Engineer: A lone tryptophan stands out in this mostly helical site on the target, a DUF2508 family protein from Eubacteriales. The binder is a nanobody, and numbering runs sequentially along each chain.

Target: MHLPLEGIAGTVSKIYHQILNVPYPQTEDEKLISSIKAAHSDWQRAEAMFHEVIDPDLIDYTIYDVLARKAKYTYLLKLAKSKGLDLDHKETASHG

Starting nanobody: EVQLVESGGGLVQAGGSLRLSCVASGITLSEFYSAWYRQPPGNERDWVATIAFDLTAYADSVKGRFTVSRDNAKNTLYLQMNSLEPEDTATYYCWDKVNDIWGQGTLVTVSS

Co-folded model of the target and the binder:
Amino acid sequence: MHLPLEGIAGTVSKIYHQILNVPYPQTEDEKLISSIKAAHSDWQRAEAMFHEVIDPDLIDYTIYDVLARKAKYTYLLKLAKSKGLDLDHKETASHG
Amino acid sequence: EVQLVESGGGLVQAGGSLRLSCVASGITLSEFYSAWYRQPPGNERDWVATIAFDLTAYADSVKGRFTVSRDNAKNTLYLQMNSLEPEDTATYYCWDKVNDIWGQGTLVTVSS
């Protein structure tokens, strides 16, 4: 922790840096990010199904499916933030 | 007694707006699924909008112009109708799917 995360040399460095965003373990971080993207896509698809279903008995299923996919996405997003991962959702807004 | 009561209908000019209310008494409106339907004169009852938890859905003919919402503290379902057109003329009903009850309807007339 200490050292300063920033400071300094953030862009530069050692390696750095190290790449300094030294994700550890990196493979698990990439799996988590991939799971978040998949969960978000699953949630969007469940919402699309909710909008398309007419059968009253099936619509109940679609409502529960949306809630479950949203909960999974929300959990994974919270887990990533607690580990300090930077999620790149800002890229979708870079085109004004 | 258990009932849904719609209100807020009336005569409005094309391009105008109305907000319909559906107040439940004798029961609590379920968050699971509530909907607005409408029945144009001489026609069948058509689905207009649904709210289920945070989800909303709209018939293509009203998308972008109508907004459904719920106020749990007032046990009330709303339909905000903007940019009204003559084809929106109908009796509007609310429906609570969990309790399977309908309101009595409120008439909306949109004049040219």

Analyst: Every structure and binding outcome here comes from computer models, and none is measured. The binder starts with CDR1 against the target's Ile59, Asp60, Ile63 and Tyr64. CDR2 covers a largely hydrophobic stretch from the target's Glu47 to Lys70, and CDR3 supplies a salt bridge.

Engineer: Would you expect the first round, Y33I/A52V/L55H/K97S, to help it engage?

Analyst: No, it should hinder engagement. The binder's Tyr33 originally rests on target Ile59, Ala52 on Ile63, and Leu55 on Glu47, Phe50 and Val66, while Lys97 pairs with Asp60. The variant has no reliable pose. Losing a charge pair or putting polar histidine on a greasy patch could each hurt.

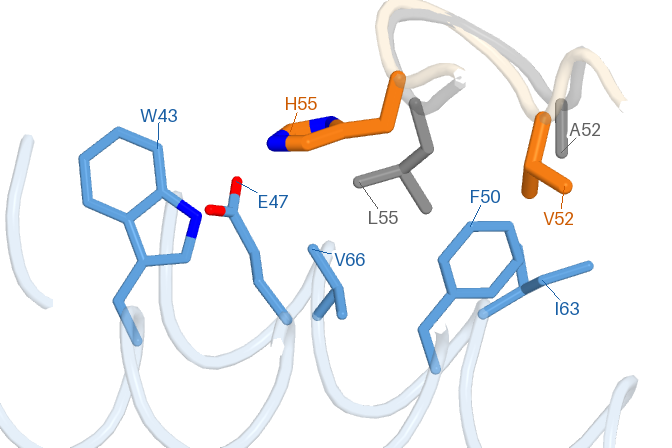
L55H and A52V overlaid on the earlier pose near Phe50, Ile63 and Val66, with old side chains gray, new ones orange and target residues blue. Each close-up shows one of several predicted models, with close polar atoms joined by dashes; only those that persist from model to model count as bonds in the text.

Engineer: What does Y33L/A52L do to predicted binding?

Analyst: Decline. Both leucines are hydrophobic, like the target's Ile59 and Ile63 that these positions face, yet no clear pose emerges. Shape may matter, since leucine is much bulkier than alanine and lacks tyrosine's flat ring.

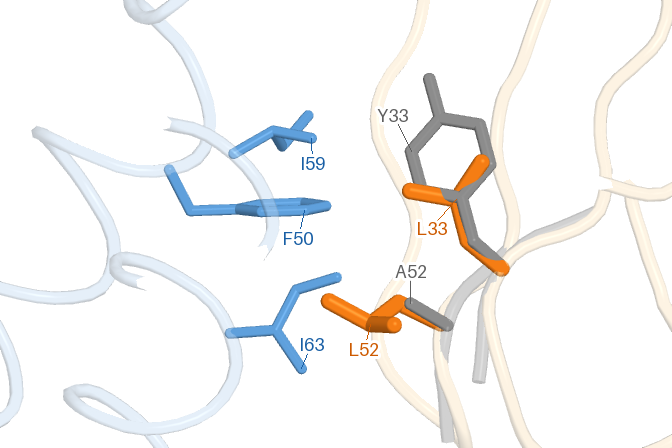
A52L and Y33L overlaid on the earlier pose near target Phe50, Ile59 and Ile63.

Engineer: How does T56R/A57H fare against the starting design?

Analyst: It is predicted to fare worse. The binder's Thr56 and Ala57 only graze target Phe50 and His51. Larger side chains might reach further, but the model cannot place this variant reliably, and those faint contacts don't explain why.

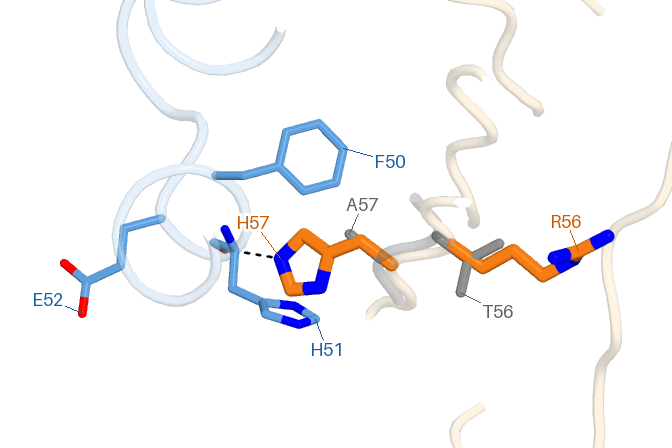
A57H and T56R beside target Phe50, His51 and Glu52.

Engineer: Would you expect F53Y to help?

Analyst: No, it should hinder engagement. The binder's Phe53 lies against target Ile63 and Leu67. Tyrosine keeps the ring and adds only a hydroxyl, yet the pose becomes uncertain. The contacts offer no clear reason.

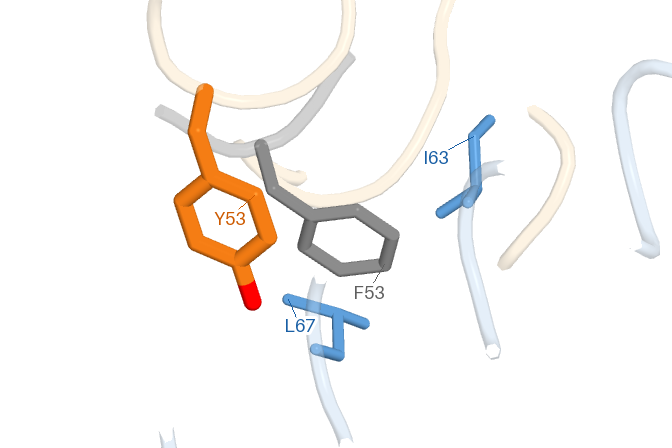
F53Y beside target Ile63 and Leu67.

Engineer: Sum up the predicted effect of E31D/D54S/T56I/V98T.

Analyst: Decline, without a dependable pose. The binder's Glu31 and Val98 have no steady target contact, and Thr56 has very little. Serine cannot keep Asp54's salt bridge to target Lys70, a plausible cost, though this round cannot isolate it.

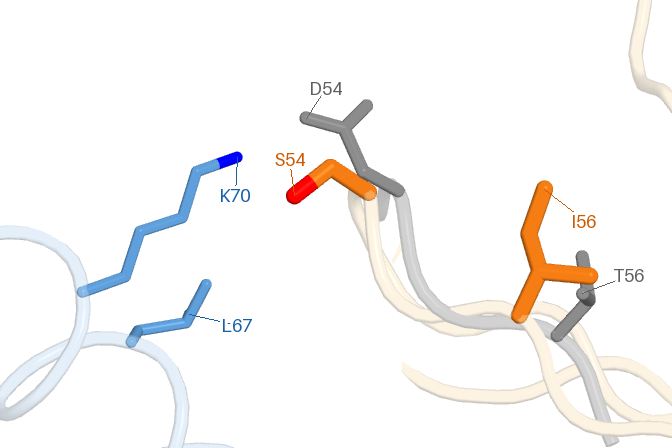
D54S and T56I with target Leu67 and Lys70.

Engineer: How does F53Y/A57K compare?

Analyst: It is predicted to fare better and becomes the best design so far. The binder's Tyr53 keeps phenylalanine's contacts with target Ile63 and Leu67. Where alanine only brushes the surface, Lys57 lies along target Phe50 and His51 and hydrogen bonds to the backbone of Phe50 and Val53. Since F53Y alone does worse, the gain points to lysine, whose long chain can carry an amino group to backbone carbonyls.

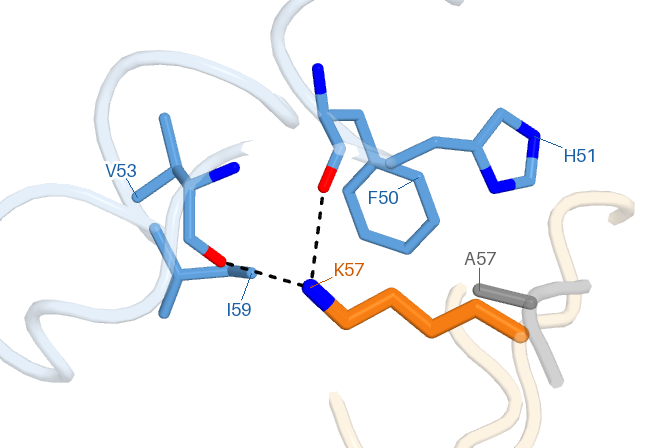
A57K beside target Phe50, His51, Val53 and Ile59.

Engineer: With those mutations carried forward, should F32E help?

Analyst: No, it should hinder engagement greatly. The binder's Phe32 covers target Asp60, Ile63 and Tyr64, and with glutamate no convincing pose remains. In this setting, removing the ring and adding negative charge near Asp60 may both be costly.

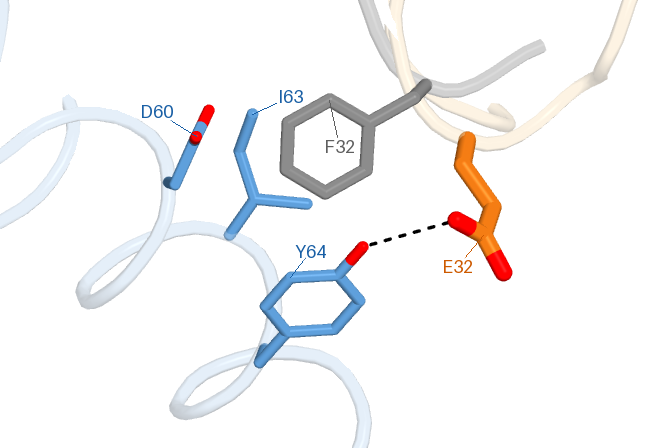
F32E beside target Asp60, Ile63 and Tyr64.

Engineer: What is the short verdict on Y53K/D54H/L55I/K97E?

Analyst: A steep predicted decline, with the pose unresolved. The binder loses its ring against target Ile63 and Leu67, reshapes Leu55 and gives up its salt bridges to Lys70 and Asp60. Glu97 might also repel target Asp60, but the blame cannot be divided.

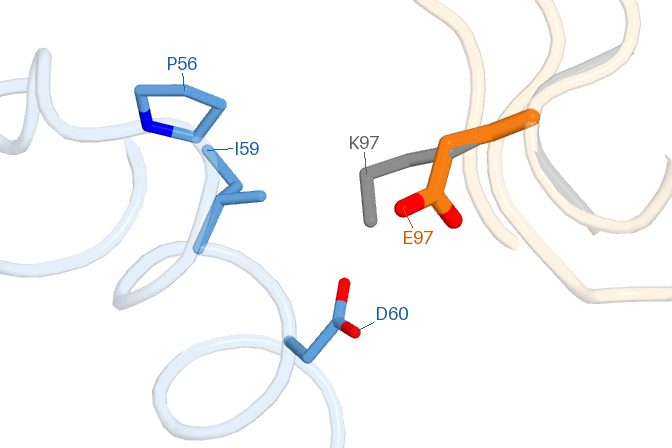
K97E overlaid on the earlier pose near target Pro56, Ile59 and Asp60.

Engineer: How does F32K/L55V/T56M/K97N fare against the best design so far?

Analyst: Far worse in the prediction, and it finds no settled pose. The binder's Phe32 ring goes, valine has less reach than Leu55 toward target Phe50 and Val66, and neutral asparagine cannot form a salt bridge with Asp60. Met56 replaces a residue on the fringe.

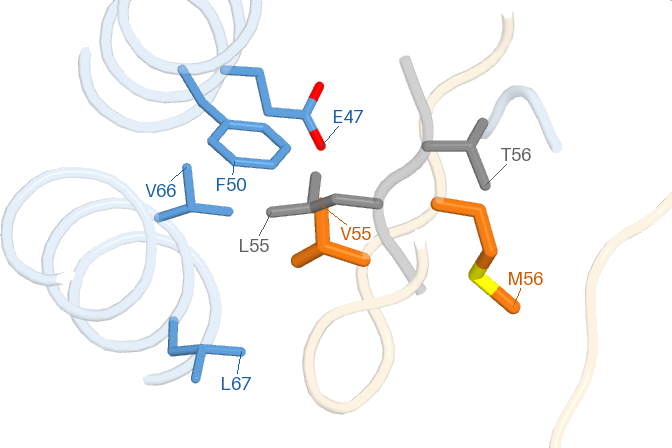
L55V and T56M with target Glu47, Phe50, Val66 and Leu67.

Engineer: Would you expect F32Y/A52Y/Y53L/K97L to improve engagement?

Analyst: No, it should be much poorer, and the model gives no trustworthy pose. The binder's Ala52 now sits against target Phe50 and Ile63, where tyrosine may not fit. The variant also alters both rings touching Ile63 and removes the charge paired with target Asp60.

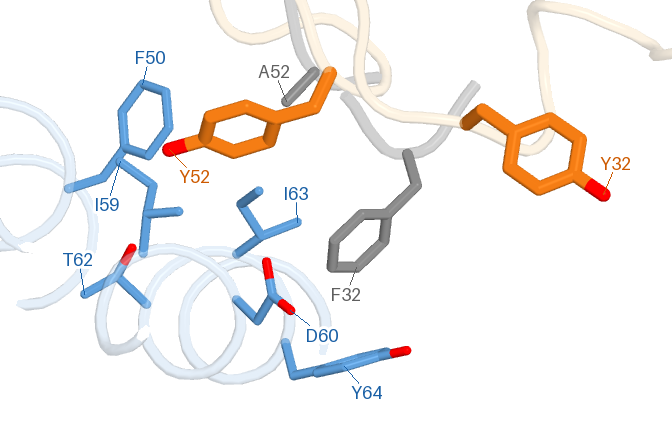
F32Y and A52Y overlaid on the earlier pose near target Phe50, Asp60, Ile63 and Tyr64.

Engineer: Briefly, what follows from F32N?

Analyst: A large predicted decline, again with no firm pose. Asparagine is neutral, so repulsion from target Asp60 cannot explain both this and F32E. More likely, this version of the binder depends on the ring covering target Ile63 and Tyr64.

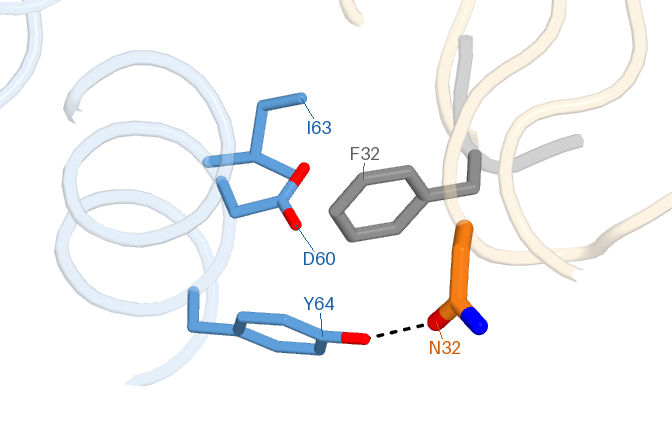
F32N beside target Asp60, Ile63 and Tyr64.

Engineer: How does F32E/Y33R/S34N/N99R compare?

Analyst: It is predicted to fare better, and all four mutations carry forward. The binder's Glu32 gives up phenylalanine's broader coverage but touches and hydrogen bonds to target Tyr64. Arg33 keeps tyrosine's contact with Ile59 and adds a salt bridge to Asp60. Binder positions 34 and 99 make no steady contact before or after. Elsewhere, binder Leu55 gains target Ile63, Lys97 nestles against Asp60, and Ala52 loses Phe50.

Engineer: Yet F32E alone does much worse.

Analyst: Its effect depends on its company. Arg33's positive charge may make an acid tolerable near target Asp60, although no variant isolates that.

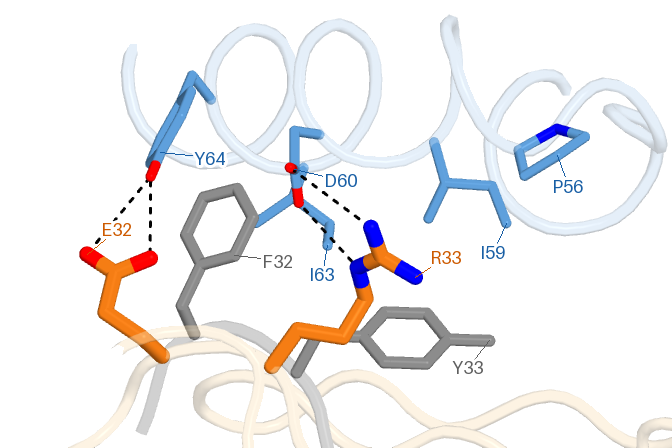
Y33R and F32E beside target Ile59, Asp60, Ile63 and Tyr64.

Engineer: Should A52P/L55T help this new design?

Analyst: No, it should hinder engagement severely, and no pose is well supported. The binder's Ala52 touches target Ile63, and Leu55 spans Phe50, Ile63 and Val66. Proline may distort CDR2, while small, polar threonine seems a poor cover for that hydrophobic patch.

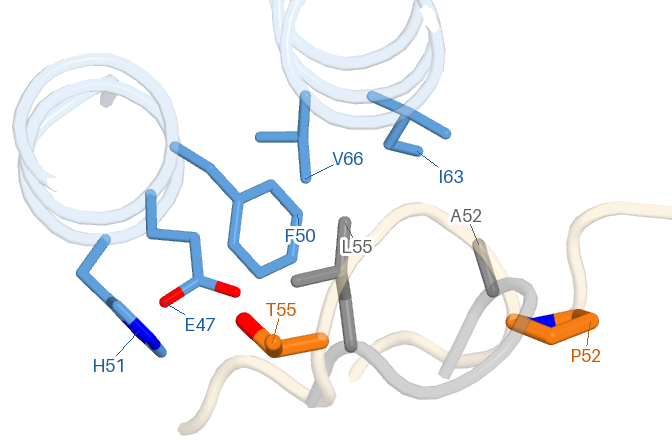
L55T and A52P overlaid on the earlier pose near target Phe50, Ile63 and Val66.

Engineer: In short, what does E32F/K57A do?

Analyst: It brings a large predicted decline. The binder's Phe32 regains target Asp60 and Ile63 and still touches Tyr64, but without the hydrogen bond. Ala57 touches target Phe50 but cannot make lysine's backbone bonds. Binder Arg33 gains target Ile63, while Lys97 loses its close packing with Asp60. The restored hydrophobic contact apparently cannot repay the lost hydrogen bonds.

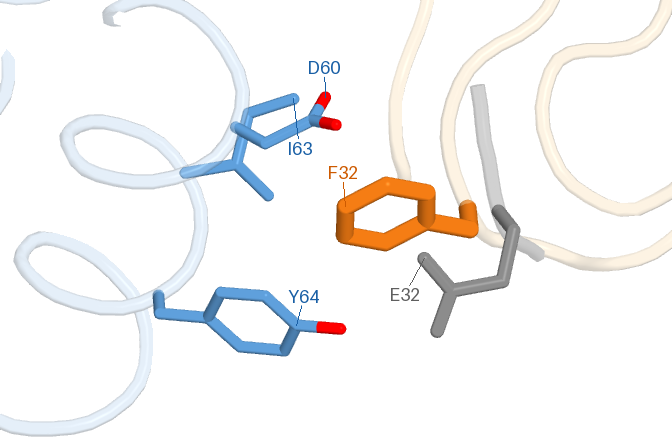
E32F beside target Asp60, Ile63 and Tyr64.

Engineer: How does Y53L/L55M fare against the best design so far?

Analyst: It is predicted to fare far worse, with no reliable placement. The binder's Tyr53 covers target Ile63 and Leu67, and Leu55 covers the neighboring patch. Both replacements are hydrophobic, which suggests that the shape of the ring, the leucine or both matters too.

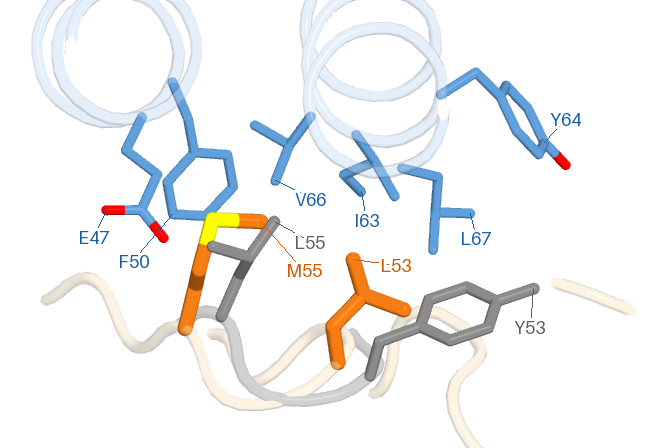
L55M and Y53L beside target Phe50, Ile63, Val66 and Leu67.

Engineer: Would you expect R33P to help?

Analyst: No, it should hinder engagement considerably. The binder's Pro33 touches target Asp60 and Tyr64, but arginine's salt bridge and Ile59 contact are gone, and the pose shifts. Binder Trp47 now meets target Pro56 and Ile59, and binder Thr50 also meets Ile59. Meanwhile Tyr53 leaves target Ile63, and Asp54 parts from Lys70. One mutation in CDR1 thus disturbs CDR2, perhaps through lost charge or a stiffer backbone.

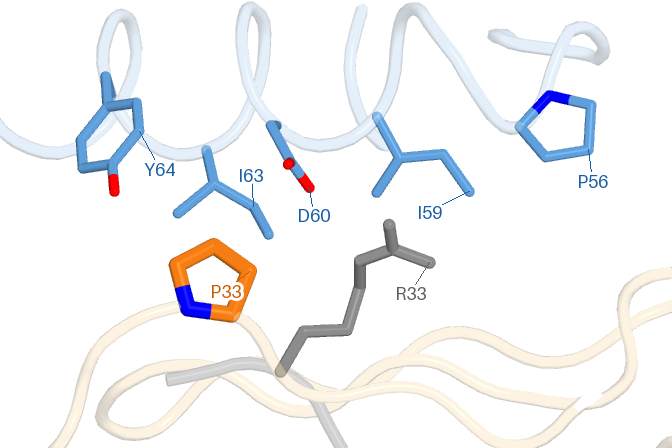
R33P beside target Ile59, Asp60, Ile63 and Tyr64.

Engineer: Give the consequence of R33Y/L55M/T56Y/K57W in brief.

Analyst: A sharp predicted decline, leaving the pose in doubt. The binder loses Arg33's charge at target Asp60 and Lys57's amino group at the backbone of Phe50 and Val53. Leu55 changes shape, and a bulky ring replaces Thr56, which by now makes a backbone hydrogen bond with target His51. Added aromatic surface does not seem to compensate.

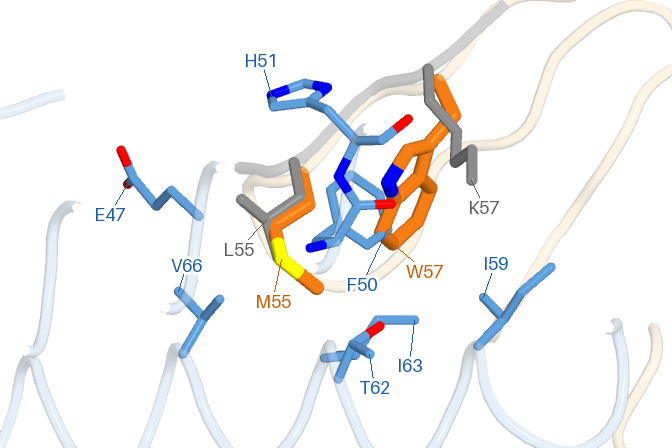
K57W and L55M overlaid on the earlier pose near target Phe50, His51, Ile63 and Val66.

Engineer: How does E32R/Y53D/T56I/K57I compare?

Analyst: Far worse, by prediction, with no credible pose. Arginine replaces the binder's hydrogen bond partner for target Tyr64, and aspartate puts charge against greasy Ile63 and Leu67. Thr56 changes beside target His51, and Ile57 has no side-chain donor for the target backbone. Any of these could contribute.

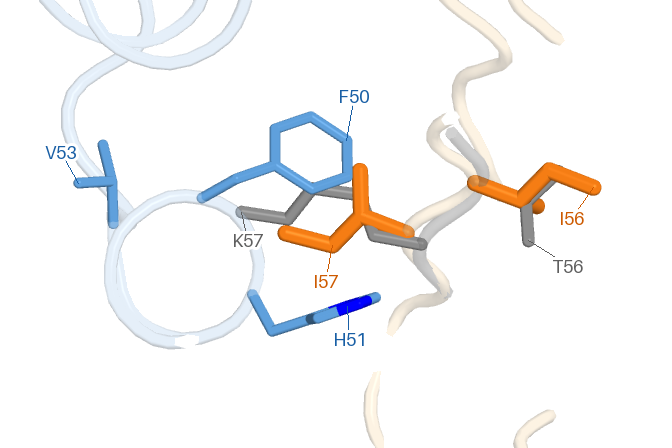
K57I and T56I overlaid on the earlier pose near target Phe50, His51 and Val53.

Engineer: Would you expect D54Y to help?

Analyst: Yes, it should help, and it is kept. The binder trades Asp54's salt bridge with target Lys70 for a ring lying against Glu47, Val66 and Lys70, with hydrogen bonds to Trp43 and Glu47. Binder Lys97 packs less closely with target Asp60 but keeps its salt bridge. As this mutation stands alone, it earns the credit, probably because tyrosine both covers nonpolar surface and reaches polar partners beyond aspartate's range.

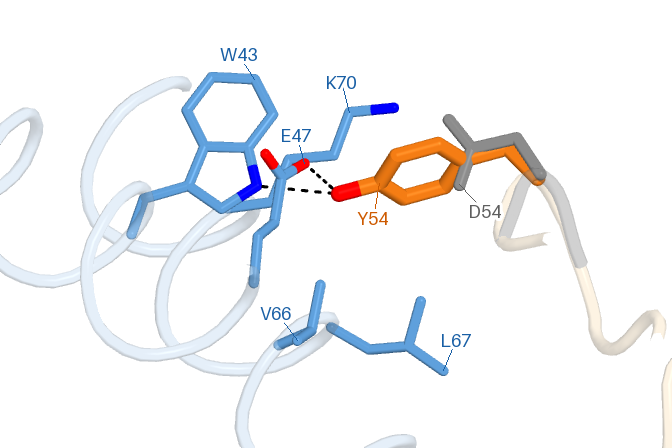
D54Y beside target Trp43, Glu47, Val66 and Lys70.

Engineer: Which design is best overall?

Analyst: That one, carrying F32E/Y33R/S34N/F53Y/D54Y/A57K/N99R. It is predicted to bind far better than the start, and its interface is modelled with confidence.

Final nanobody: EVQLVESGGGLVQAGGSLRLSCVASGITLSEERNAWYRQPPGNERDWVATIAYYLTKYADSVKGRFTVSRDNAKNTLYLQMNSLEPEDTATYYCWDKVRDIWGQGTLVTVSS

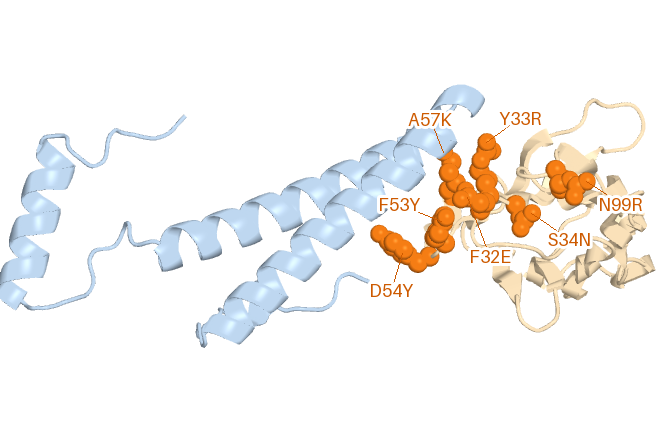
The whole final complex, with the target pale blue, the binder pale orange and side chains that differ from the start as orange spheres.

Engineer: So what does this target want from a binder?

Analyst: The predictions favor a fitted hydrophobic center with polar anchors around it. The binder's small Ala52, aromatic Tyr53 and Leu55 cover target Ile63, Leu67, Phe50 and Val66. At the edges, Tyr54 hydrogen bonds to target Trp43 and Glu47, and Lys57 to the backbone of Phe50 and Val53. Binder Arg33 and Lys97 offer positive charge to target Asp60. Glu32 suits target Tyr64, but is favored only alongside its accompanying mutations.

The predictions argue against proline at binder position 33 and against removing the Phe32 ring by itself. They also disfavor enlarging Ala52, replacing Leu55, removing the ring at 53, or giving up Lys57 or Lys97, although that evidence comes from combined mutations.